Researcher: The starting design is an antibody Fv against a YolD-like family protein from Halanaerobiaceae.

Target: MLKDRGNKKWTGLMLTEHRKALRKIWEHRNDIDKPVLDEQQLERLDILIKEAIRDQFKVKMVYYDQRRLYELEGKVSIKGSSLYLDNKSLDKDNIIDLVLI

Starting design: VH: DVQLQESGPSLVKPSQTLSLTCSVTGDSEDAAILSWIRKFPGNRLEYMGYVPVDGDTYYNPSLKSRISITRDTSKNQYYLDLNSVTTEDTATYYCANYLLFYWGQGTLVTVSA VL: DIVLTQSPATLSVTPGNSVSLSCRASQSVDDFLHWYQQKSHESPRLLIKYATKLQSGIPSRFSGSGSGTDFTLSINSVETEDFGMYFCQQAFNRPRTFGGGTKLEIK

The predicted pose of the binder on its target:
């Protein structure tokens, strides 16, 4: 005996709530805690930031934002007391890695 | 670790072009930008220039019309060409990373008739 | 170009004694000053970066001080392997420039 349309409605509702739960899992699948840098890693970043600013070097950086890591490129500058990558304001404490390019 | 090795002729005649290669082994990301430096007889060091990964090459103004620095990323090699040399270009030539923290062994180039 | 003047040009010392080497810049270089050792037939070896920071693997008898225009490299209790040339180098402006060097030799 084939299932009636009531069973399809129930199945459809379960899929809707299931899709919402799966979307939340997928959206956070790559979330991480902020990497913790040791003193030598922090010193290296300070050196490279200083050098990039002085010579107007383009950099590639790994930046932590909202539970994720991003790879960014641009020129680092200071305007007032704020650190920038091109026109984007940065939090220095969220820079995880940096190389001059 | 990064290792740097200069290579090229040890003797060049006046008016010729001095051509050197710096070969890089190891972690290329931290040594992606190399500089050329030379040391004259009498211990005077001169910064020559660098080629960035992305951007314009820098040349010391004292050498601007004679110097060319280029790179081949597929071979991890960096090249120095110095045109129209004179005996005053006799020096030991070094490559180093941009920060000058890691240096190659150096190669002596003598310019002599 | 920023001129770095090192003094003395030659420093004779008996092993076990302490010495100080001077580097003076023609304008402020903040803390963008590095110290190198170069022995005969060797490449320069980084000792001190950013005026005061000891490079990894360098003996603690080496230290750096100063900022702006006046910098000092100090060697506490000189050892026989310390003899050779010492250069300062500024990284504040382009071109990077080097001092004329101080020769440390046995007395």
């Amino acid at each position: 005996m084939l299932k009636d349309r009531g069973n399809k409605k129930w199945t459809g509702l379960m899929l809707t709530e299931h899709r919402k739960a799966l979307r939340k899992i997928w959206e956070h699948r790559n979330d991480i805690d902020k990497p913790v840098l040791d003193e030598q890693q922090l010193e290296r970043l300070d050196i490279l930031i200083k050098e990039a600013i002085r010579d107007q070097f383009k950099v590639k950086m790994v930046y932590y934002d909202q539970r994720r890591l991003y790879e960014l490129e641009g020129k680092v500058s200071i305007k007032g007391s704020s650190l920038y990558l091109d026109n984007k304001s940065l939090d220095k404490d969220n820079i995880i890695d940096l190389v001059l390019i | 670790d990064v290792q740097l090795q200069e290579s090229g002729p040890s003797l060049v005649k006046p008016s010729q072009t001095l051509s050197l290669t710096c070969s890089v082994t190891g972690d290329s990301e931290d040594a992606a930008i190399l500089s050329w430096i030379r040391k004259f007889p009498g211990n005077r060091l001169e910064y020559m220039g660098y080629v960035p990964v992305d951007g314009d090459t820098y040349y010391n103004p004292s050498l601007k019309s004679r110097i060319s620095i280029t790179r081949d990323t597929s071979k991890n090699q960096y090249y120095l060409d110095l045109n129209s040399v004179t005996t005053e270009d006799t020096a030991t030539y070094y490559c180093a990373n941009y920060l000058l923290f890691y240096w190659g062994q150096g190669t002596l180039v003598t310019v002599s008739a | 170009d920023i001129v770095l003047t090192q003094s003395p040009a030659t420093l004779s010392v008996t092993p076990g004694n302490s010495v100080s080497l001077s580097c003076r810049a023609s304008q402020s270089v903040d803390d963008f000053l590095h110290w190198y050792q170069q022995k005969s037939h060797e490449s320069p070896r980084l000792l001190i970066k950013y005026a005061t920071k000891l490079q990894s693997g360098i003996p603690s008898r080496f230290s750096g001080s100063g900022s702006g225009t006046d910098f000092t490299l100090s060697i506490n209790s000189v050892e026989t392997e310390d003899f050779g040339m010492y250069f300062c180098q500024q990284a504040f402006n382009r071109p990077r420039t080097f001092g004329g060097g101080t020769k440390l030799e046995i007395k």

How does it sit?

Modeller: The structures and binding effects here are all computed predictions, not measurements. Numbering is sequential along each chain, and antibody residues are marked heavy or light. The light chain lies along a charged target helix bearing Ile47, Lys50, Glu51, Arg54 and Asp55. The heavy chain reaches that helix too, and covers the target's Phe57, Lys58, Leu100 and Ile101.

Researcher: Heavy Val53 lies against target Ile101, light Tyr50 touches Ile47 and hydrogen-bonds to Glu51, and light Arg96 forms salt bridges with Glu51 and Asp55. Do heavy V53F, light Y50P and light R96K compromise recognition?

Modeller: Yes, predicted recognition is severely compromised, and no reliable pose emerges. Proline cannot supply tyrosine's hydrogen bond and lysine has less reach than arginine, though the blame cannot be divided.

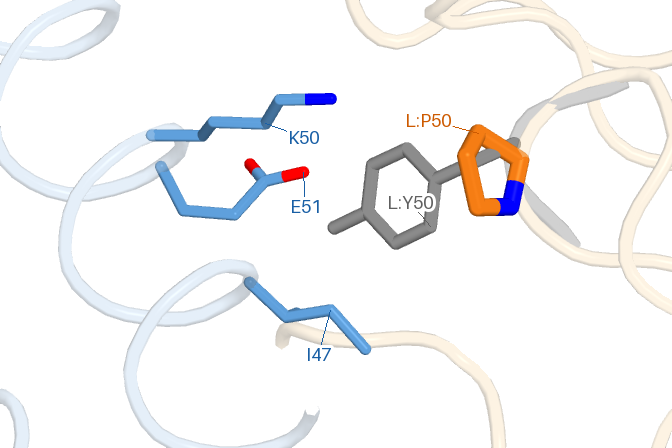
Light Y50P overlaid on the earlier pose near target Ile47, Lys50 and Glu51, with the old side chain gray, the new orange and the target blue. Only one of the repeated predictions is pictured each time, with dashes for its possible hydrogen bonds; a bond that most other predictions lack is treated as absent in the text.

Researcher: Light Phe32 rests on target Lys50 and Arg54, while light Ala91 grazes Glu51. With light F32W and A91S, how would the binder fare?

Modeller: Likely better, so this becomes the current lead. Light Trp32 also covers Glu51, and light Ser91 and Phe92 make backbone hydrogen bonds to Arg54. Heavy Glu29 gains a salt bridge with target Lys60, although the heavy chain's backbone bonds to Ile101 go. The broader ring plausibly suits the long stems of these charged side chains.

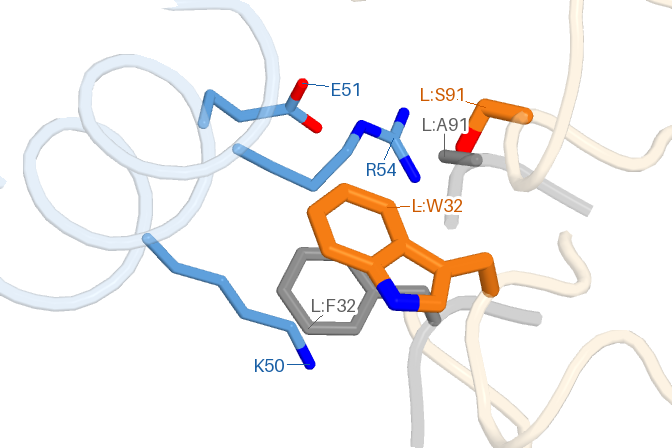
Light F32W and A91S beside target Lys50, Glu51 and Arg54.

Researcher: Heavy Ile33 packs against target Phe57, Leu100 and Ile101, and light Ser56 brushes Gln40. Characterise heavy I33T with light S56T.

Modeller: Unfavourable: predicted binding suffers. Light Thr56 settles against Gln40, but heavy Thr33 keeps only Phe57. A smaller, polar residue probably underfills that hydrophobic patch.

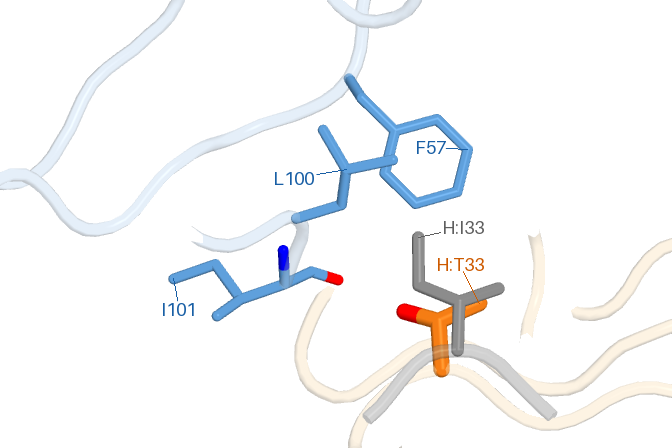
Heavy I33T with target Phe57, Leu100 and Ile101.

Researcher: Heavy Asp54 forms a salt bridge with target Lys58. Heavy Tyr98 hydrogen-bonds to Asp55 and leans on Phe57. Suppose heavy D54G and Y98F were introduced?

Modeller: Binding would probably weaken greatly, and the model cannot place the antibody with confidence. The carboxylate and the hydroxyl both disappear, so either polar link could be the costly loss.

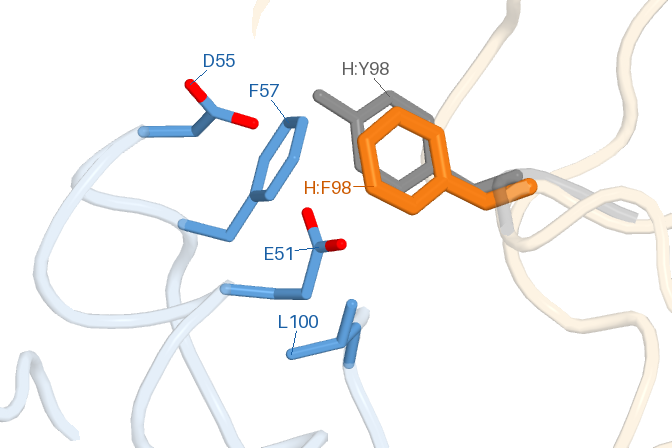
Heavy Y98F on the earlier pose, near target Glu51, Asp55, Phe57 and Leu100.

Researcher: Rate heavy V53P, heavy Y98W and light R94K. The valine touches target Ile101, the tyrosine Asp55 and Phe57, and the arginine only skims Asp55 and Phe57.

Modeller: Harmful, most likely. Heavy Pro53 still meets Ile101, and light Lys94 skims Asp55. Heavy Trp98 keeps Phe57 but hydrogen-bonds to Glu51 instead of Asp55. Heavy Ile33 loses Ile101 and heavy Glu29 loses its salt bridge, suggesting that the bulkier ring or the proline displaces the heavy loops.

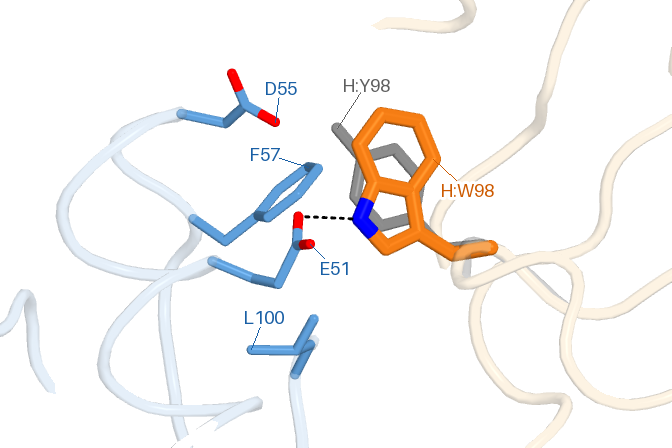
Heavy Y98W among target Glu51, Asp55, Phe57 and Leu100.

Researcher: Heavy Glu29 pairs with target Lys60 and touches Val99, heavy Tyr98 holds Asp55 and Phe57, and light Phe92 bonds through its backbone to Arg54. Following heavy E29F, heavy Y98H and light F92Y, how does the binder compare?

Modeller: It is predicted to bind worse than the current lead. Heavy Phe29 merely brushes Leu100, and heavy His98 keeps Phe57 without bonding to Asp55. Light Tyr92 retains Arg54, but light Ser91 lets go of it. The lost polar links may explain the decline.

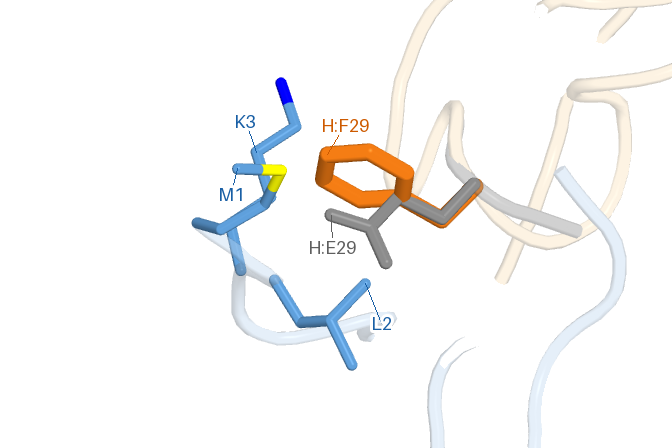
Heavy E29F, with the old binder laid onto the new pose and target Met1, Leu2 and Lys3 drawn.

Researcher: Heavy Tyr50 and Tyr98 both contact target Phe57, and light Trp32 spans Lys50, Glu51 and Arg54. Do heavy Y50R, heavy Y98D and light W32D compromise recognition?

Modeller: Yes, drastically in the prediction, which yields no dependable pose. Charges replace aromatic packing surfaces, and heavy Asp98 would probably face repulsion from target Glu51 and Asp55.

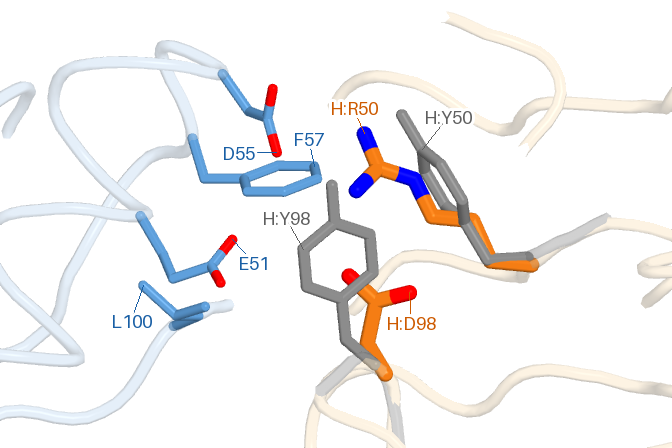
Heavy Y98D and Y50R on the earlier pose, near target Glu51, Asp55, Phe57 and Leu100.

Researcher: Heavy E29N alters the partner of target Lys60, while heavy Y50G and Y98Q alter the tyrosines at Phe57. How would that design fare?

Modeller: Likely far worse than the current lead, with its placement uncertain. Stripping the rings from around Phe57 is a plausible cause, and asparagine also gives up the salt bridge.

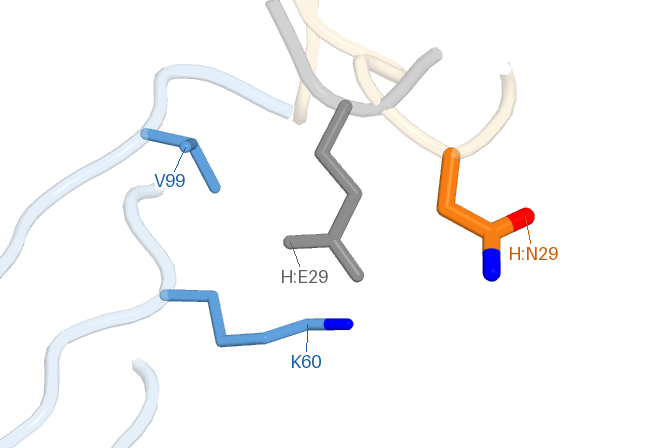
Heavy E29N on the earlier pose, near target Lys60 and Val99.

Researcher: Heavy Asp30 pairs with target Arg44, heavy Tyr50 touches Phe57, and light Phe92 bonds to Arg54. Characterise heavy D30P, heavy Y50W and light F92D.

Modeller: Unfavourable: modelled binding declines. Heavy Trp50 reaches Asp55 as well as Phe57, and salt bridges form from light Asp92 to Arg54 and light Arg94 to Asp55. However, heavy Pro30 makes no lasting contact, and light Ser91 loses its bond. Exposed salt bridges compete with water, so these may not repay the losses.

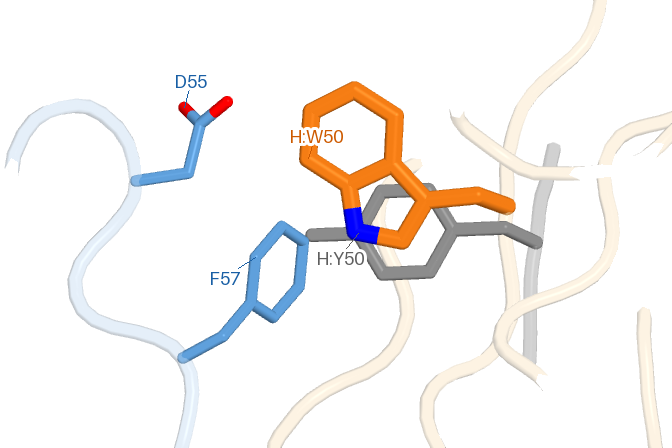
Heavy Y50W beside target Asp55 and Phe57.

Researcher: Heavy Glu29 meets target Lys60 and Val99, heavy Ala32 grazes Leu100, and heavy Phe101 has no stable partner. Suppose we had heavy E29I, A32Q and F101Y?

Modeller: Probably little change in binding, so the current lead stays. Heavy Ile29 keeps Val99, heavy Gln32 brushes Val99 and Leu100, and heavy Tyr101 brushes Ile47. The Lys60 salt bridge therefore seems dispensable.

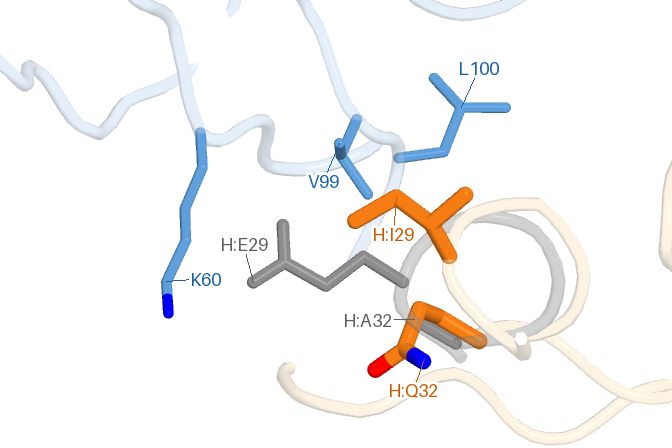
Heavy E29I and A32Q near target Lys60, Val99 and Leu100.

Researcher: Rate heavy D54M and Y98L, which replace the aspartate at target Lys58 and the tyrosine at Asp55 and Phe57.

Modeller: Very harmful, most likely, with no convincing pose. Hydrophobic side chains cannot satisfy those charged partners. The same positions suffered together with glycine and phenylalanine, so their separate importance remains unresolved.

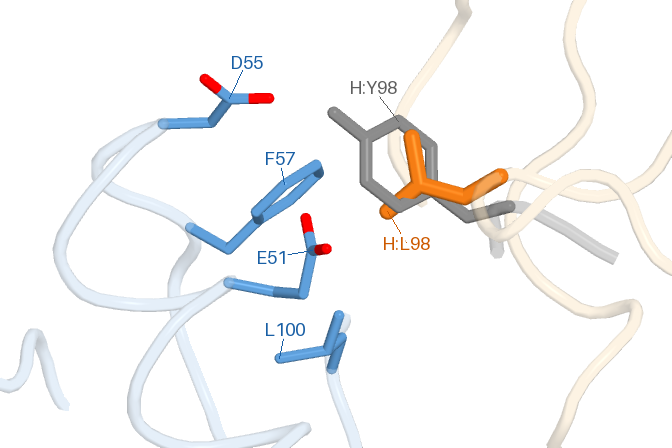
Heavy Y98L on the earlier pose, near target Glu51, Asp55, Phe57 and Leu100.

Researcher: Heavy Tyr50 rests on target Phe57, and heavy Pro52 just reaches Ile101. Following heavy Y50S and P52G, how does binding compare?

Modeller: It is expected to be far worse, and no trustworthy pose results. Serine probably leaves Phe57 partly uncovered, while glycine may loosen the loop.

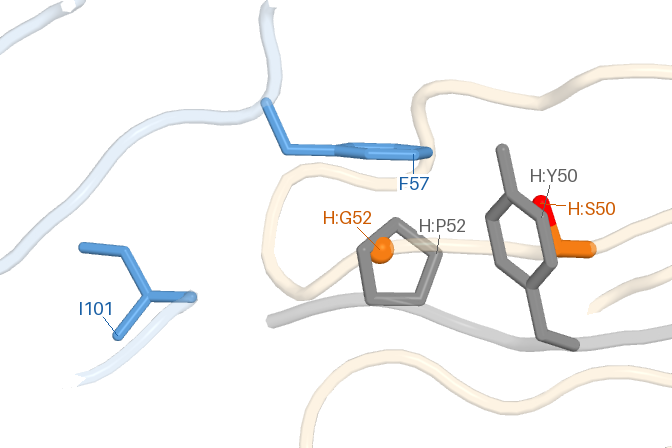
Heavy Y50S and P52G on the earlier pose, near target Phe57 and Ile101.

Researcher: Heavy Glu29 contacts target Lys60 and Val99, heavy Ala32 skims Leu100, and heavy Tyr98 engages Asp55 and Phe57. Do heavy E29K, A32N and Y98H compromise recognition?

Modeller: No, predicted recognition improves, and this becomes the current lead. Heavy Lys29 keeps Val99 and pairs with Asp97, despite lying near the positive Arg44. Heavy Asn32 hydrogen-bonds to the backbone of Leu100. Heavy His98 bonds to Glu51 and Asp55 while retaining Phe57. The backbone bonds to Ile101 return, though light Ser91 loses Arg54. Histidine also appeared in a weaker design, so its value may depend on its neighbours anchoring the target's final strand.

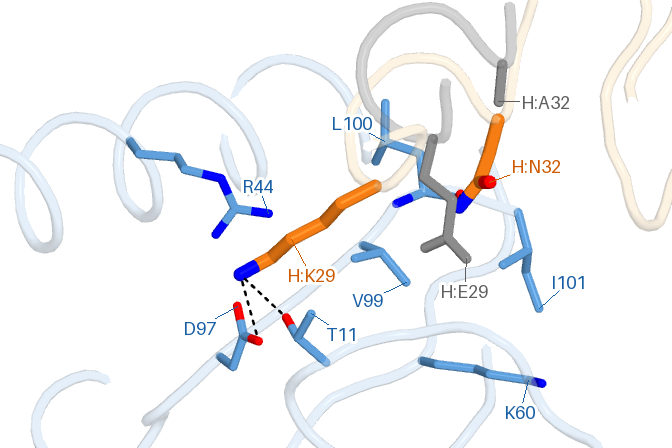
Heavy E29K and A32N with target residues including Arg44, Lys60, Asp97, Val99 and Leu100.

Researcher: Heavy Val53 packs against target Ile101 and bonds to its backbone. Light Lys53 grazes Glu43, and light Arg94 grazes Asp55. How would heavy V53L, light K53L and light R94K fare?

Modeller: Likely better, so all three enter the current lead. Heavy Leu53 keeps the same hold on Ile101, both light positions remain marginal, and heavy His98 loses its Glu51 bond. Leucine may fit Ile101 more snugly, but the contacts do not explain the gain.

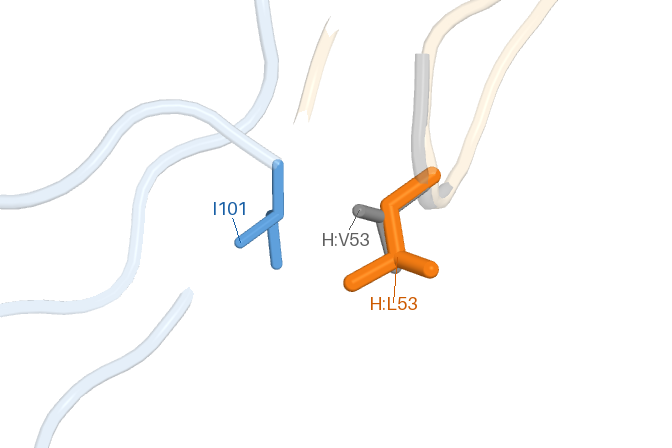
Heavy V53L against target Ile101.

Researcher: Heavy Pro52 brushes target Ile101, heavy Phe101 lacks a steady contact, and light Phe92 packs against and bonds to Arg54. Characterise heavy P52E, heavy F101Y and light F92Y.

Modeller: Neutral: predicted binding is about the same, so these are not kept. Heavy Glu52 meets Phe57, heavy Tyr101 skims Ile47, and light Tyr92 preserves the hold on Arg54. Heavy His98 regains Glu51, but heavy Lys29 and Asp30 lose their salt bridges. Gains and losses may cancel.

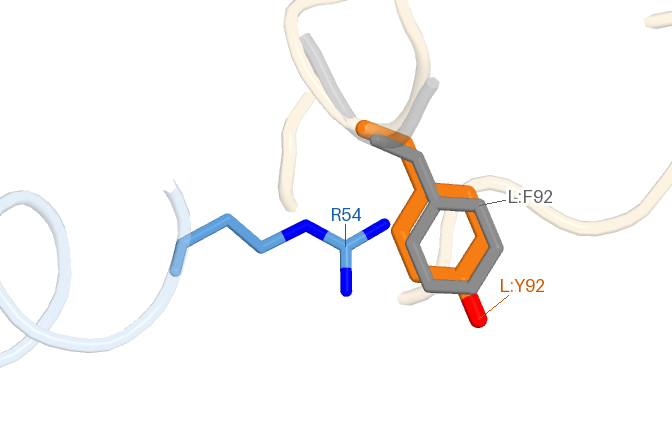
Light F92Y beside target Arg54.

Researcher: Which design is best overall?

Modeller: The one carrying heavy E29K, A32N, V53L and Y98H with light F32W, K53L, A91S and R94K. It is predicted to bind far better than the start, with moderate confidence in its interface.

Final design: VH: DVQLQESGPSLVKPSQTLSLTCSVTGDSKDANILSWIRKFPGNRLEYMGYVPLDGDTYYNPSLKSRISITRDTSKNQYYLDLNSVTTEDTATYYCANHLLFYWGQGTLVTVSA VL: DIVLTQSPATLSVTPGNSVSLSCRASQSVDDWLHWYQQKSHESPRLLIKYATLLQSGIPSRFSGSGSGTDFTLSINSVETEDFGMYFCQQSFNKPRTFGGGTKLEIK

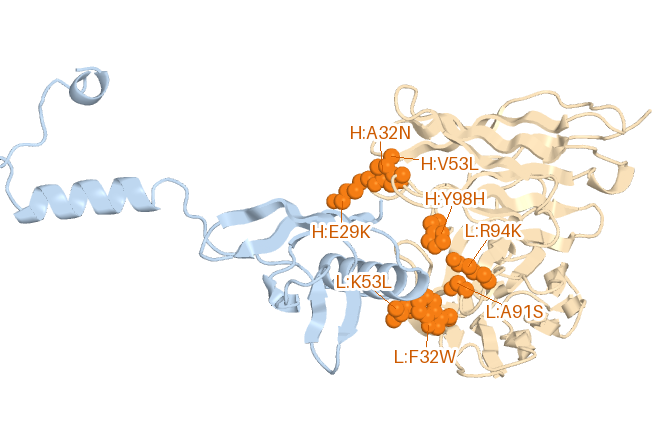
The final complex, with the target pale blue, the binder pale orange and side chains that differ from the start as orange spheres.

Researcher: What does this target want from a binder?

Modeller: Along the target helix, the predictions favor broad aromatics at light 32 and 50, with light Arg96 facing Glu51 and light Asp31 facing Lys50. Around target Phe57, Leu100 and Ile101, they favor an aromatic at heavy 50 and hydrophobic side chains at heavy 33 and 53. Heavy 98 suits a ring that can hydrogen-bond to Asp55, either tyrosine or, in the right setting, histidine. At the rim, they favor heavy Asp54 for Lys58, heavy Lys29 for Asp97 and heavy Asn32 for the Leu100 backbone.

Avoid shrinking the residues around Phe57, replacing the central aromatics with charges, or leaving Asp55 and Lys58 with only nonpolar partners. Because the mutations came in groups, these preferences are firmer for combinations than for any single residue.